# Editing a nanobody against a DUF6894 domain-containing protein

The target is a DUF6894 domain-containing protein from Lichenibacterium minor.

Target sequence: MPRYFFDTCDGERQVRDETGIDLAGPQDIPREAAILLQGLGLAEMLKGRSRIFIVRVRRDDGAFVYRGTAKLDIE

Starting nanobody, numbered sequentially along the chain: QVQLQESGGGLVEAGGSLRLSCLGSGLTDGFDTMGWFRQAPGKEREFVASILIRFNRTNYADSVKGRFTISRDNAKNTVYLQMSSLKPEDTAVYYCAGFNGGFGLVWGQGTQVTVSS

The two are predicted to dock like this:
Amino acid sequence: MPRYFFDTCDGERQVRDETGIDLAGPQDIPREAAILLQGLGLAEMLKGRSRIFIVRVRRDDGAFVYRGTAKLDIE
Amino acid sequence: QVQLQESGGGLVEAGGSLRLSCLGSGLTDGFDTMGWFRQAPGKEREFVASILIRFNRTNYADSVKGRFTISRDNAKNTVYLQMSSLKPEDTAVYYCAGFNGGFGLVWGQGTQVTVSS
């Protein structure tokens, strides 16, 4: 199964994914990216801060194949 | 019905260690994210650590980095919080939390950790 790497940024912290996950194909990437972005937002919800999370997905050959953005907006 | 149950809390001297466990039940598909939060008397609940299960990816509050480690049991909906170099300011009720895209956020009932000087 192809392996994909989910790099993220939240404006303060950038994380390069050194582990990756195996997916059946690129059609699974949007769902997995959404799950990742929701998980990143969990820690920030109780802090009351608004934040934008960006995920960029790399294939194992280094090519970027997907970008997602999520906005946590606490008012 | 989905439930989380914490265990492993107690009284420990400063500099000591404790290991908390959080067991999930009632959800055969598991959680997407699990984590630990804590609340000291008179303070707001604060984030401690989380793990994104499918990504095996951890995140820590700055106040616990290098001292606490979150981990999981691959075969079960169980996460652990290994706490080392404990300080009196770590005294709090520790809550396990789990998130699944289908039903949202679930909290445990909490376990007391008391660190004496």

All structures and binding changes here come from a computational model, and none is measured.

## Trial 1

Problem: The template, meaning the best binder so far, begins as the starting nanobody. Do D32L, L52G and G101D together give a better or a worse predicted binder?

Solution: A worse predicted binder, with no reliable pose. In the template, Asp32 (CDR1) rests against target Ile35, Leu52 (CDR2) covers target Leu36 and Gly39, and Gly101 (CDR3) grazes target Gln38. Glycine at 52 removes a hydrophobic side chain from the target's helix, a plausible cost, though the edits cannot be separated.

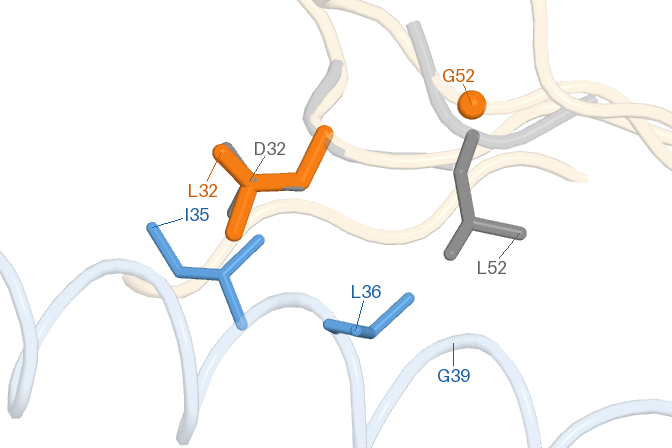
L52G and D32L, laid onto the template's pose near target Ile35, Leu36 and Gly39, with old side chains gray, new ones orange and target residues blue. In every panel, a dashed line is a polar contact in that particular model; the text counts only contacts that most of the models share.

## Trial 2

Problem: With T28V, R57F and G102S, does the modelled binder become more or less sticky?

Solution: Less sticky in the model, which finds no dependable placement. Binder Thr28 and Gly102 have no steady target contact, whereas Arg57 in CDR2 hydrogen-bonds to target Thr8 and lies against Val15. Phenylalanine cannot make that bond, so R57F is a suspect, although it is not tested alone.

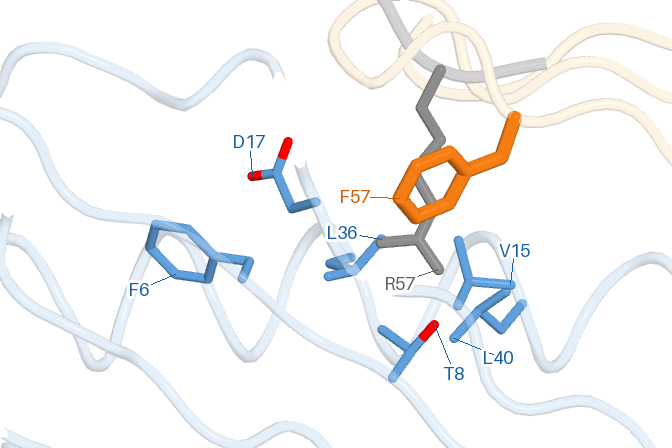
R57F near target Phe6, Thr8 and Val15.

## Trial 3

Problem: Is F99L expected to enhance or reduce affinity?

Solution: It is expected to enhance it greatly, and the variant becomes the template. Leu99 in CDR3 meets target Gln38, as phenylalanine does. The contact changes lie elsewhere: binder Phe37, Leu105 and Trp107 all gain target Met45, while Leu105 leaves target Leu42 and binder Arg57 loses its packing against target Thr8. The smaller side chain may let this hydrophobic face settle better against the helix.

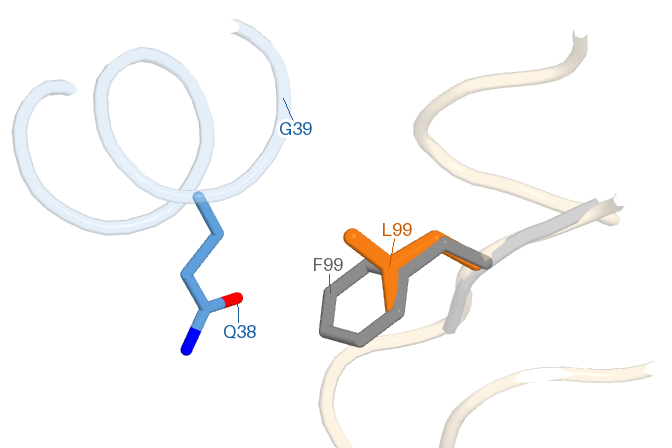
F99L beside target Gln38 and Gly39.

## Trial 4

Problem: Is the binder predicted to bind better or worse after T33D?

Solution: Far worse, according to the prediction, and the pose becomes uncertain. The template's Thr33, in CDR1, sits against target Gly39. Because glycine has no side chain, this brings it close to the helix backbone, probably a poor place to bury a negative charge.

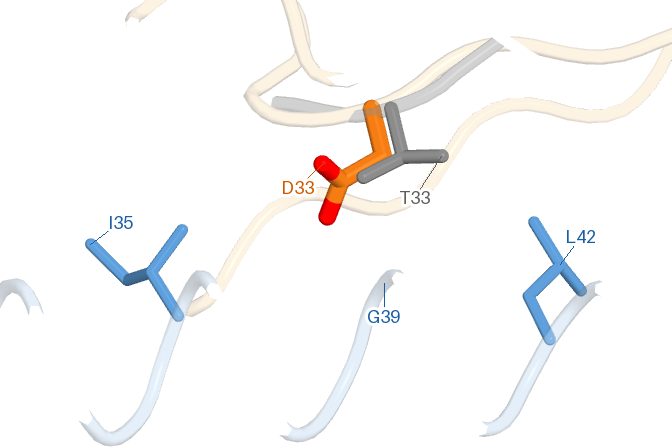
T33D near target Ile35, Gly39 and Leu42.

## Trial 5

Problem: Label R54I as a predicted gain, loss or neutral change in binding.

Solution: A large predicted loss. Binder Arg54 in CDR2 lies against target Glu32 and forms a salt bridge with it. Isoleucine has no charge to offer, and the variant cannot be placed reliably, suggesting that the ionic pairing helps anchor this loop.

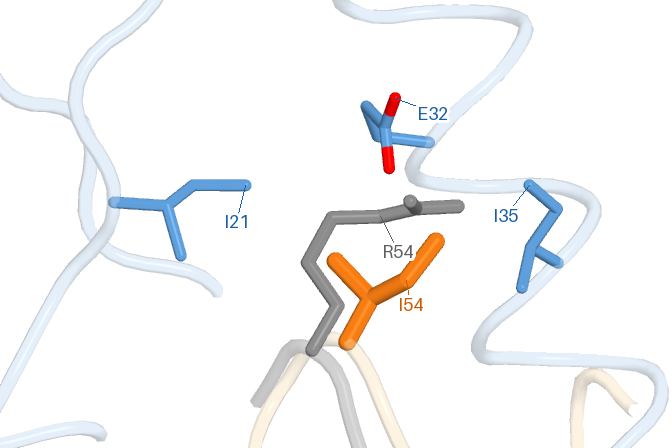
R54I near target Ile21, Glu32 and Ile35.

## Trial 6

Problem: Does R57K make a better or a worse predicted binder?

Solution: A much worse predicted binder, without a trustworthy pose. The template's Arg57 hydrogen-bonds to target Thr8 and the backbone of Phe6, both in a strand, and touches Val15. Lysine keeps the charge, so what matters is probably arginine's reach and its flat guanidinium group, which can donate several hydrogen bonds.

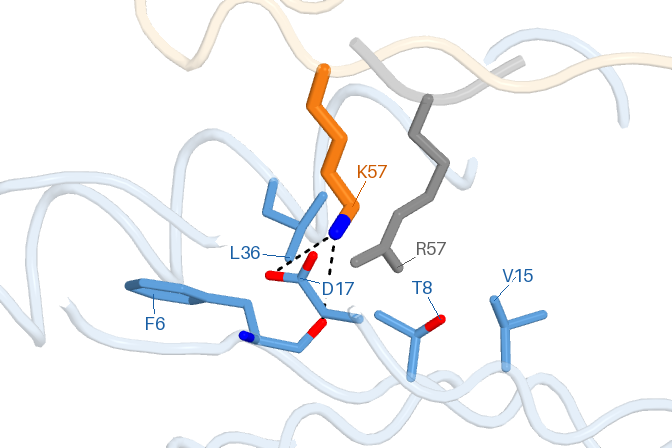
R57K near target Phe6, Thr8 and Val15.

## Trial 7

Problem: Does T33S leave the modelled binder more or less sticky?

Solution: Far less sticky in the model, with no settled pose. Serine keeps the hydroxyl of binder Thr33 but drops its methyl group. Since even this small, uncharged edit is costly, the close fit against target Gly39 seems to depend on threonine's shape.

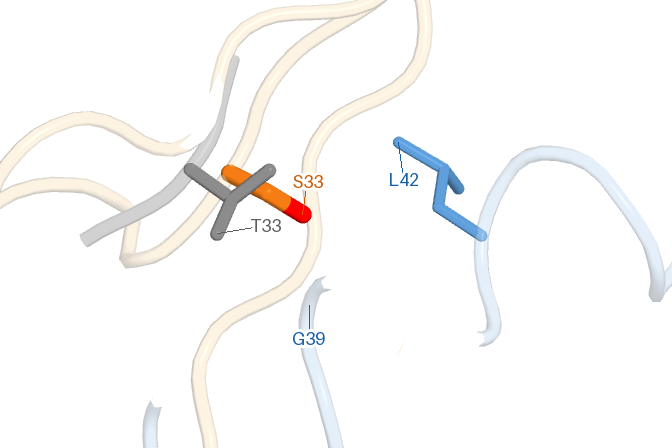
T33S near target Gly39 and Leu42.

## Trial 8

Problem: Is L105V expected to enhance or reduce affinity?

Solution: Neither; predicted affinity stays about the same, and the template keeps leucine. Binder Leu105 in CDR3 touches target Met45, and valine holds that contact while also meeting target Leu42. Either aliphatic side chain appears to suit this hydrophobic patch, and an extra contact need not bring a benefit.

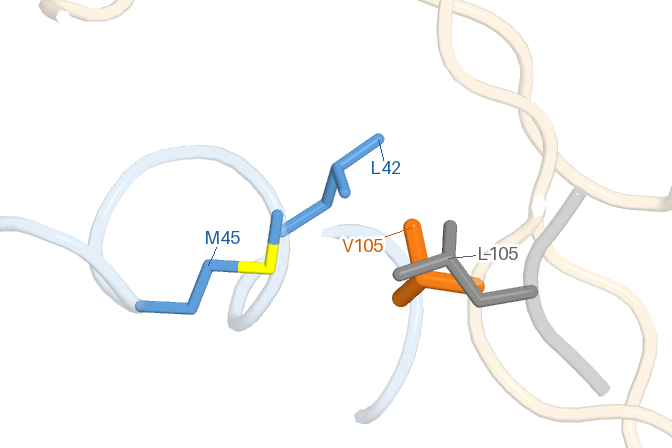
L105V beside target Leu42 and Met45.

## Trial 9

Problem: After T33I, is binding predicted to be better or worse?

Solution: It is predicted to be far worse, and no convincing pose emerges. Isoleucine is branched like binder Thr33, but it is larger and lacks the hydroxyl. Either difference could spoil the approach to target Gly39; branching alone seems insufficient.

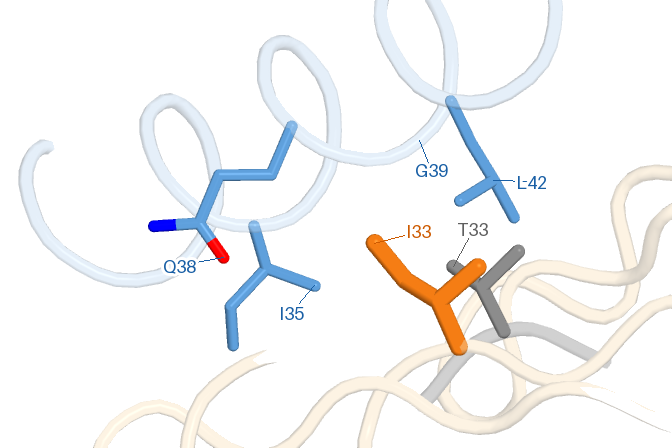
T33I near target Ile35, Gly39 and Leu42.

## Trial 10

Problem: For predicted binding, is T33M a gain, a loss or neutral?

Solution: A large predicted loss, again with the pose in doubt. Methionine is flexible, yet it cannot stand in for binder Thr33 against target Gly39. Charged, smaller and larger replacements all fare badly, which suggests a site needing both threonine's size and its mix of polar and nonpolar groups.

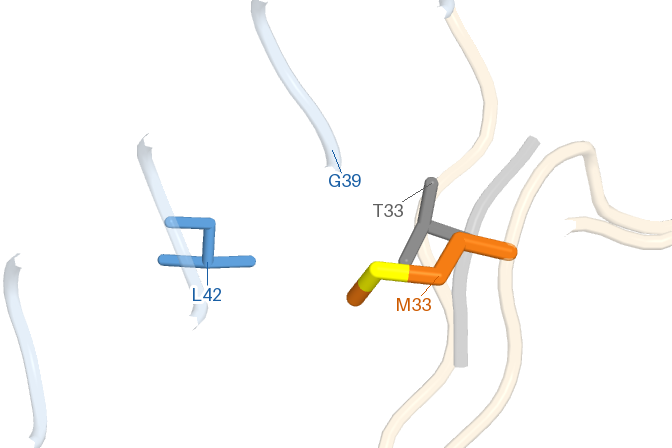
T33M near target Gly39 and Leu42.

## Trial 11

Problem: Does N59L turn the template into a better or a worse predicted binder?

Solution: A better predicted binder, and the edit is carried forward. Binder Asn59 in CDR2 only brushes target Arg13 and Leu40. Leucine lightly touches target Leu40 and Ala43, while binder Asp62 gains a salt bridge with target Arg13. The benefit may come from a nonpolar side chain facing nonpolar neighbors, from the new charge pair, or from both.

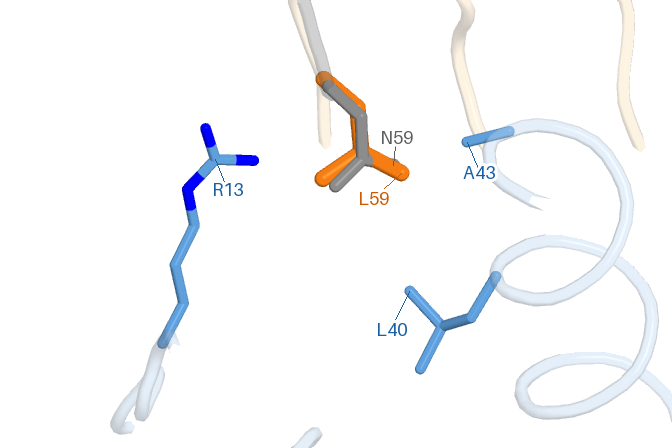
N59L near target Arg13, Leu40 and Ala43.

## Trial 12

Problem: With L52I, R54K and N56G, all in CDR2, is the modelled binder more or less sticky?

Solution: Stickier in the model, so all three edits enter the template. Binder Ile52 covers target Leu36, Gly39 and Leu40, just as leucine does. Binder Lys54 preserves the salt bridge with target Glu32, although it lies near the like-charged target Arg31. Position 56 has no steady contact before or after, and binder Arg57 gains target Leu36. These modest shifts do not clearly explain the improvement, and no single edit can take the credit.

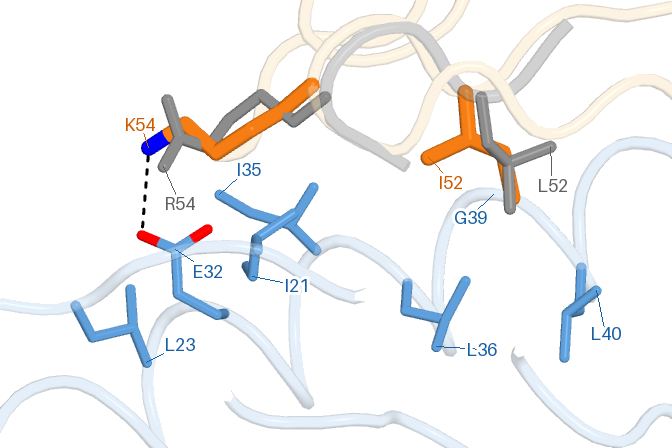
L52I and R54K near target Glu32, Leu36, Gly39 and Leu40.

## Trial 13

Problem: Is L99Y expected to enhance or reduce affinity?

Solution: It is expected to reduce it sharply. Binder Tyr99 keeps leucine's contact with target Gln38 and reaches Leu42. However, binder Phe37 loses target Leu42 and Met45, and binder Leu105 also loses Met45. Both phenylalanine and tyrosine fare much worse than leucine here, so an aromatic ring may hold the neighboring hydrophobic residues away from the helix.

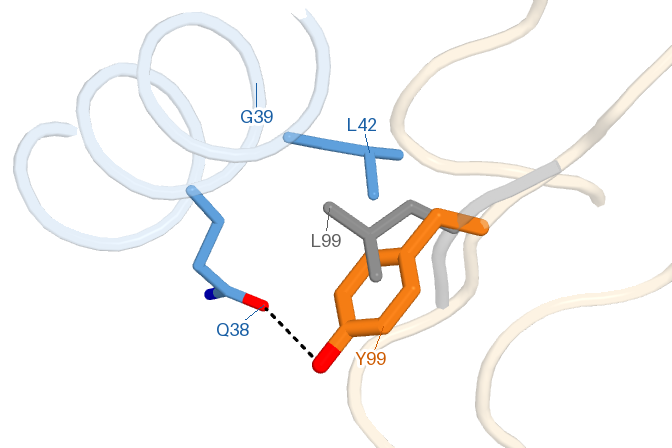
L99Y beside target Gln38, Gly39 and Leu42.

## Trial 14

Problem: Is predicted binding better or worse after F55L, L59N and L99Y?

Solution: Far worse in the prediction, with no reliable placement. The template's Phe55, in CDR2, nestles among target Phe6, Ile21, Glu32 and Leu36, and leucine offers less surface to fill that space. The other edits undo the favorable Leu59, which touches target Leu40, and repeat the costly tyrosine at 99. The share due to F55L is therefore unknown.

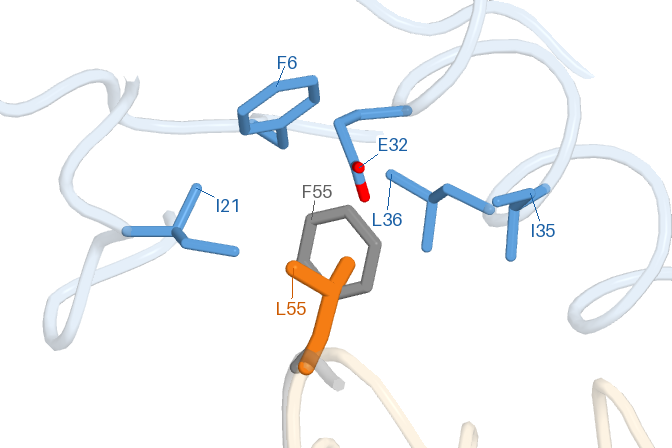
F55L among target Phe6, Ile21, Glu32 and Leu36.

## Trial 15

Problem: Label the combination of T33I, I52F and R57K as a predicted gain, loss or neutral change.

Solution: A large predicted loss, and the pose is unresolved. T33I alters the contact with target Gly39 and Leu42, and R57K replaces the hydrogen-bond donor to target Phe6 and Thr8. Each is already damaging alone in an earlier template. A ring at binder position 52 might crowd target Leu36, Gly39 and Leu40, but this trial cannot show that.

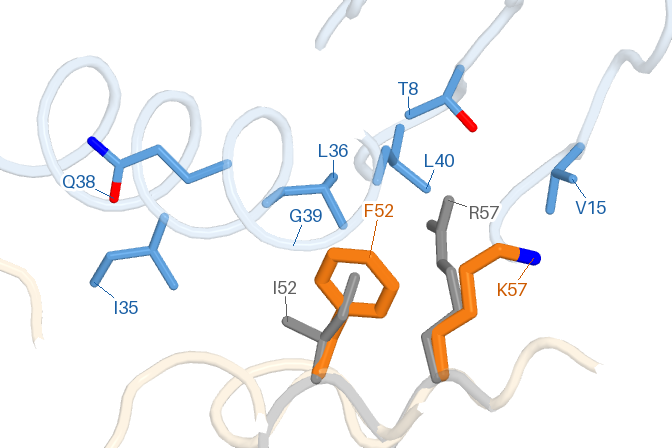
I52F and R57K, laid onto the template's pose near target Thr8, Leu36, Gly39 and Leu40.

## Trial 16

Problem: Does F55A give a better or a worse predicted binder?

Solution: A far worse predicted binder, which the model cannot place with confidence. Alanine removes the ring that binder Phe55 sets among target Phe6, Ile21, Glu32 and Leu36. This single edit suggests that filling the largely hydrophobic space between strand, loop and helix is central to the interface.

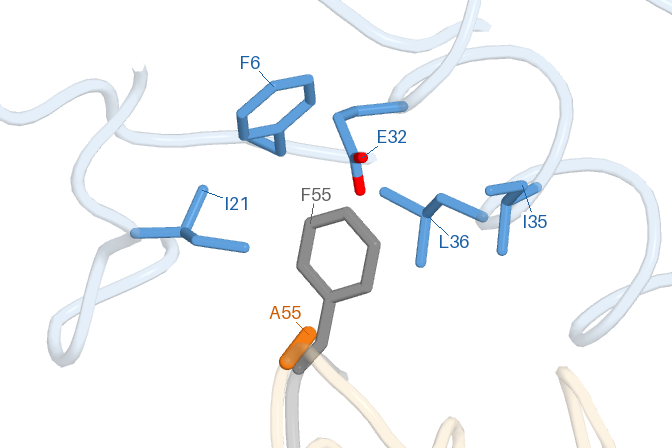
F55A among target Phe6, Ile21, Glu32 and Leu36.

## Trial 17

Problem: Do I52V, L59N and G101A make the modelled binder more or less sticky?

Solution: Less sticky in the model, so the template stands. Binder Val52 retains target Leu36 and Gly39 but loses Leu40. Binder Asn59 also gives up target Leu40, hydrogen-bonding to Arg13 instead. Binder Ala101, like glycine, only skims target Gln38, and binder Arg57 regains target Val15. Uncovering Leu40 plausibly outweighs the added contacts, though the edits are not separated.

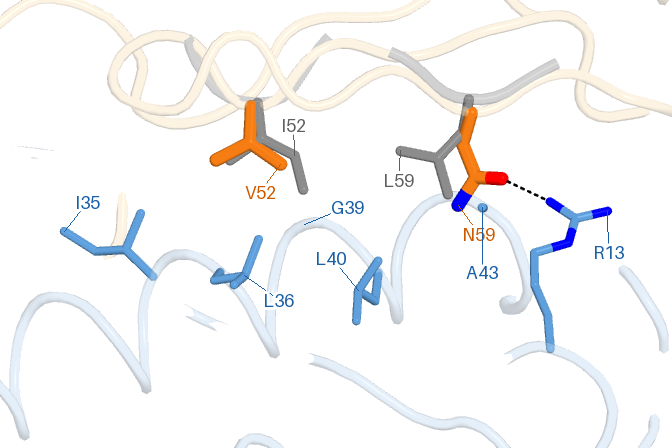
I52V and L59N near target Arg13, Leu36, Gly39 and Leu40.

## What this target wants from a binder

The best design comes from trial 12 and carries L52I, R54K, N56G, N59L and F99L. It is predicted to bind far better than the starting nanobody, with a confidently modelled interface.

Final sequence: QVQLQESGGGLVEAGGSLRLSCLGSGLTDGFDTMGWFRQAPGKEREFVASIIIKFGRTLYADSVKGRFTISRDNAKNTVYLQMSSLKPEDTAVYYCAGLNGGFGLVWGQGTQVTVSS

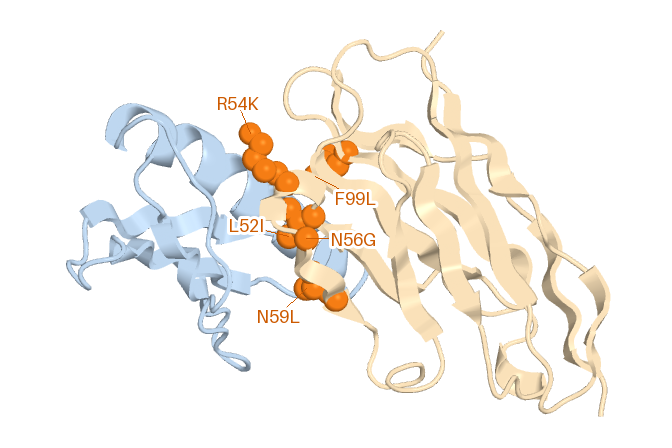
The final complex, with the target pale blue, the binder pale orange and side chains that differ from the start as orange spheres.

The predictions favor close hydrophobic coverage of the target's helical face. That means threonine at binder position 33 against target Gly39, and leucine or isoleucine at 52 and leucine at 59 around target Leu40. Leucine at 99 appears to let binder Phe37, Trp107 and an aliphatic residue at 105 meet target Met45. Binder framework residues Phe37, Arg45 and Phe47 also cover target Leu42, Ala43 and Leu46, though no trial edits them.

In CDR2, the predictions favor a positive charge at 54 for target Glu32, phenylalanine at 55 for the space beside target Phe6, Ile21 and Leu36, and arginine at 57 for hydrogen bonds to the target's strand.

They argue against replacing binder Thr33, removing the charge at 54, cutting Phe55 down to alanine, substituting lysine for Arg57, or placing an aromatic ring at 99.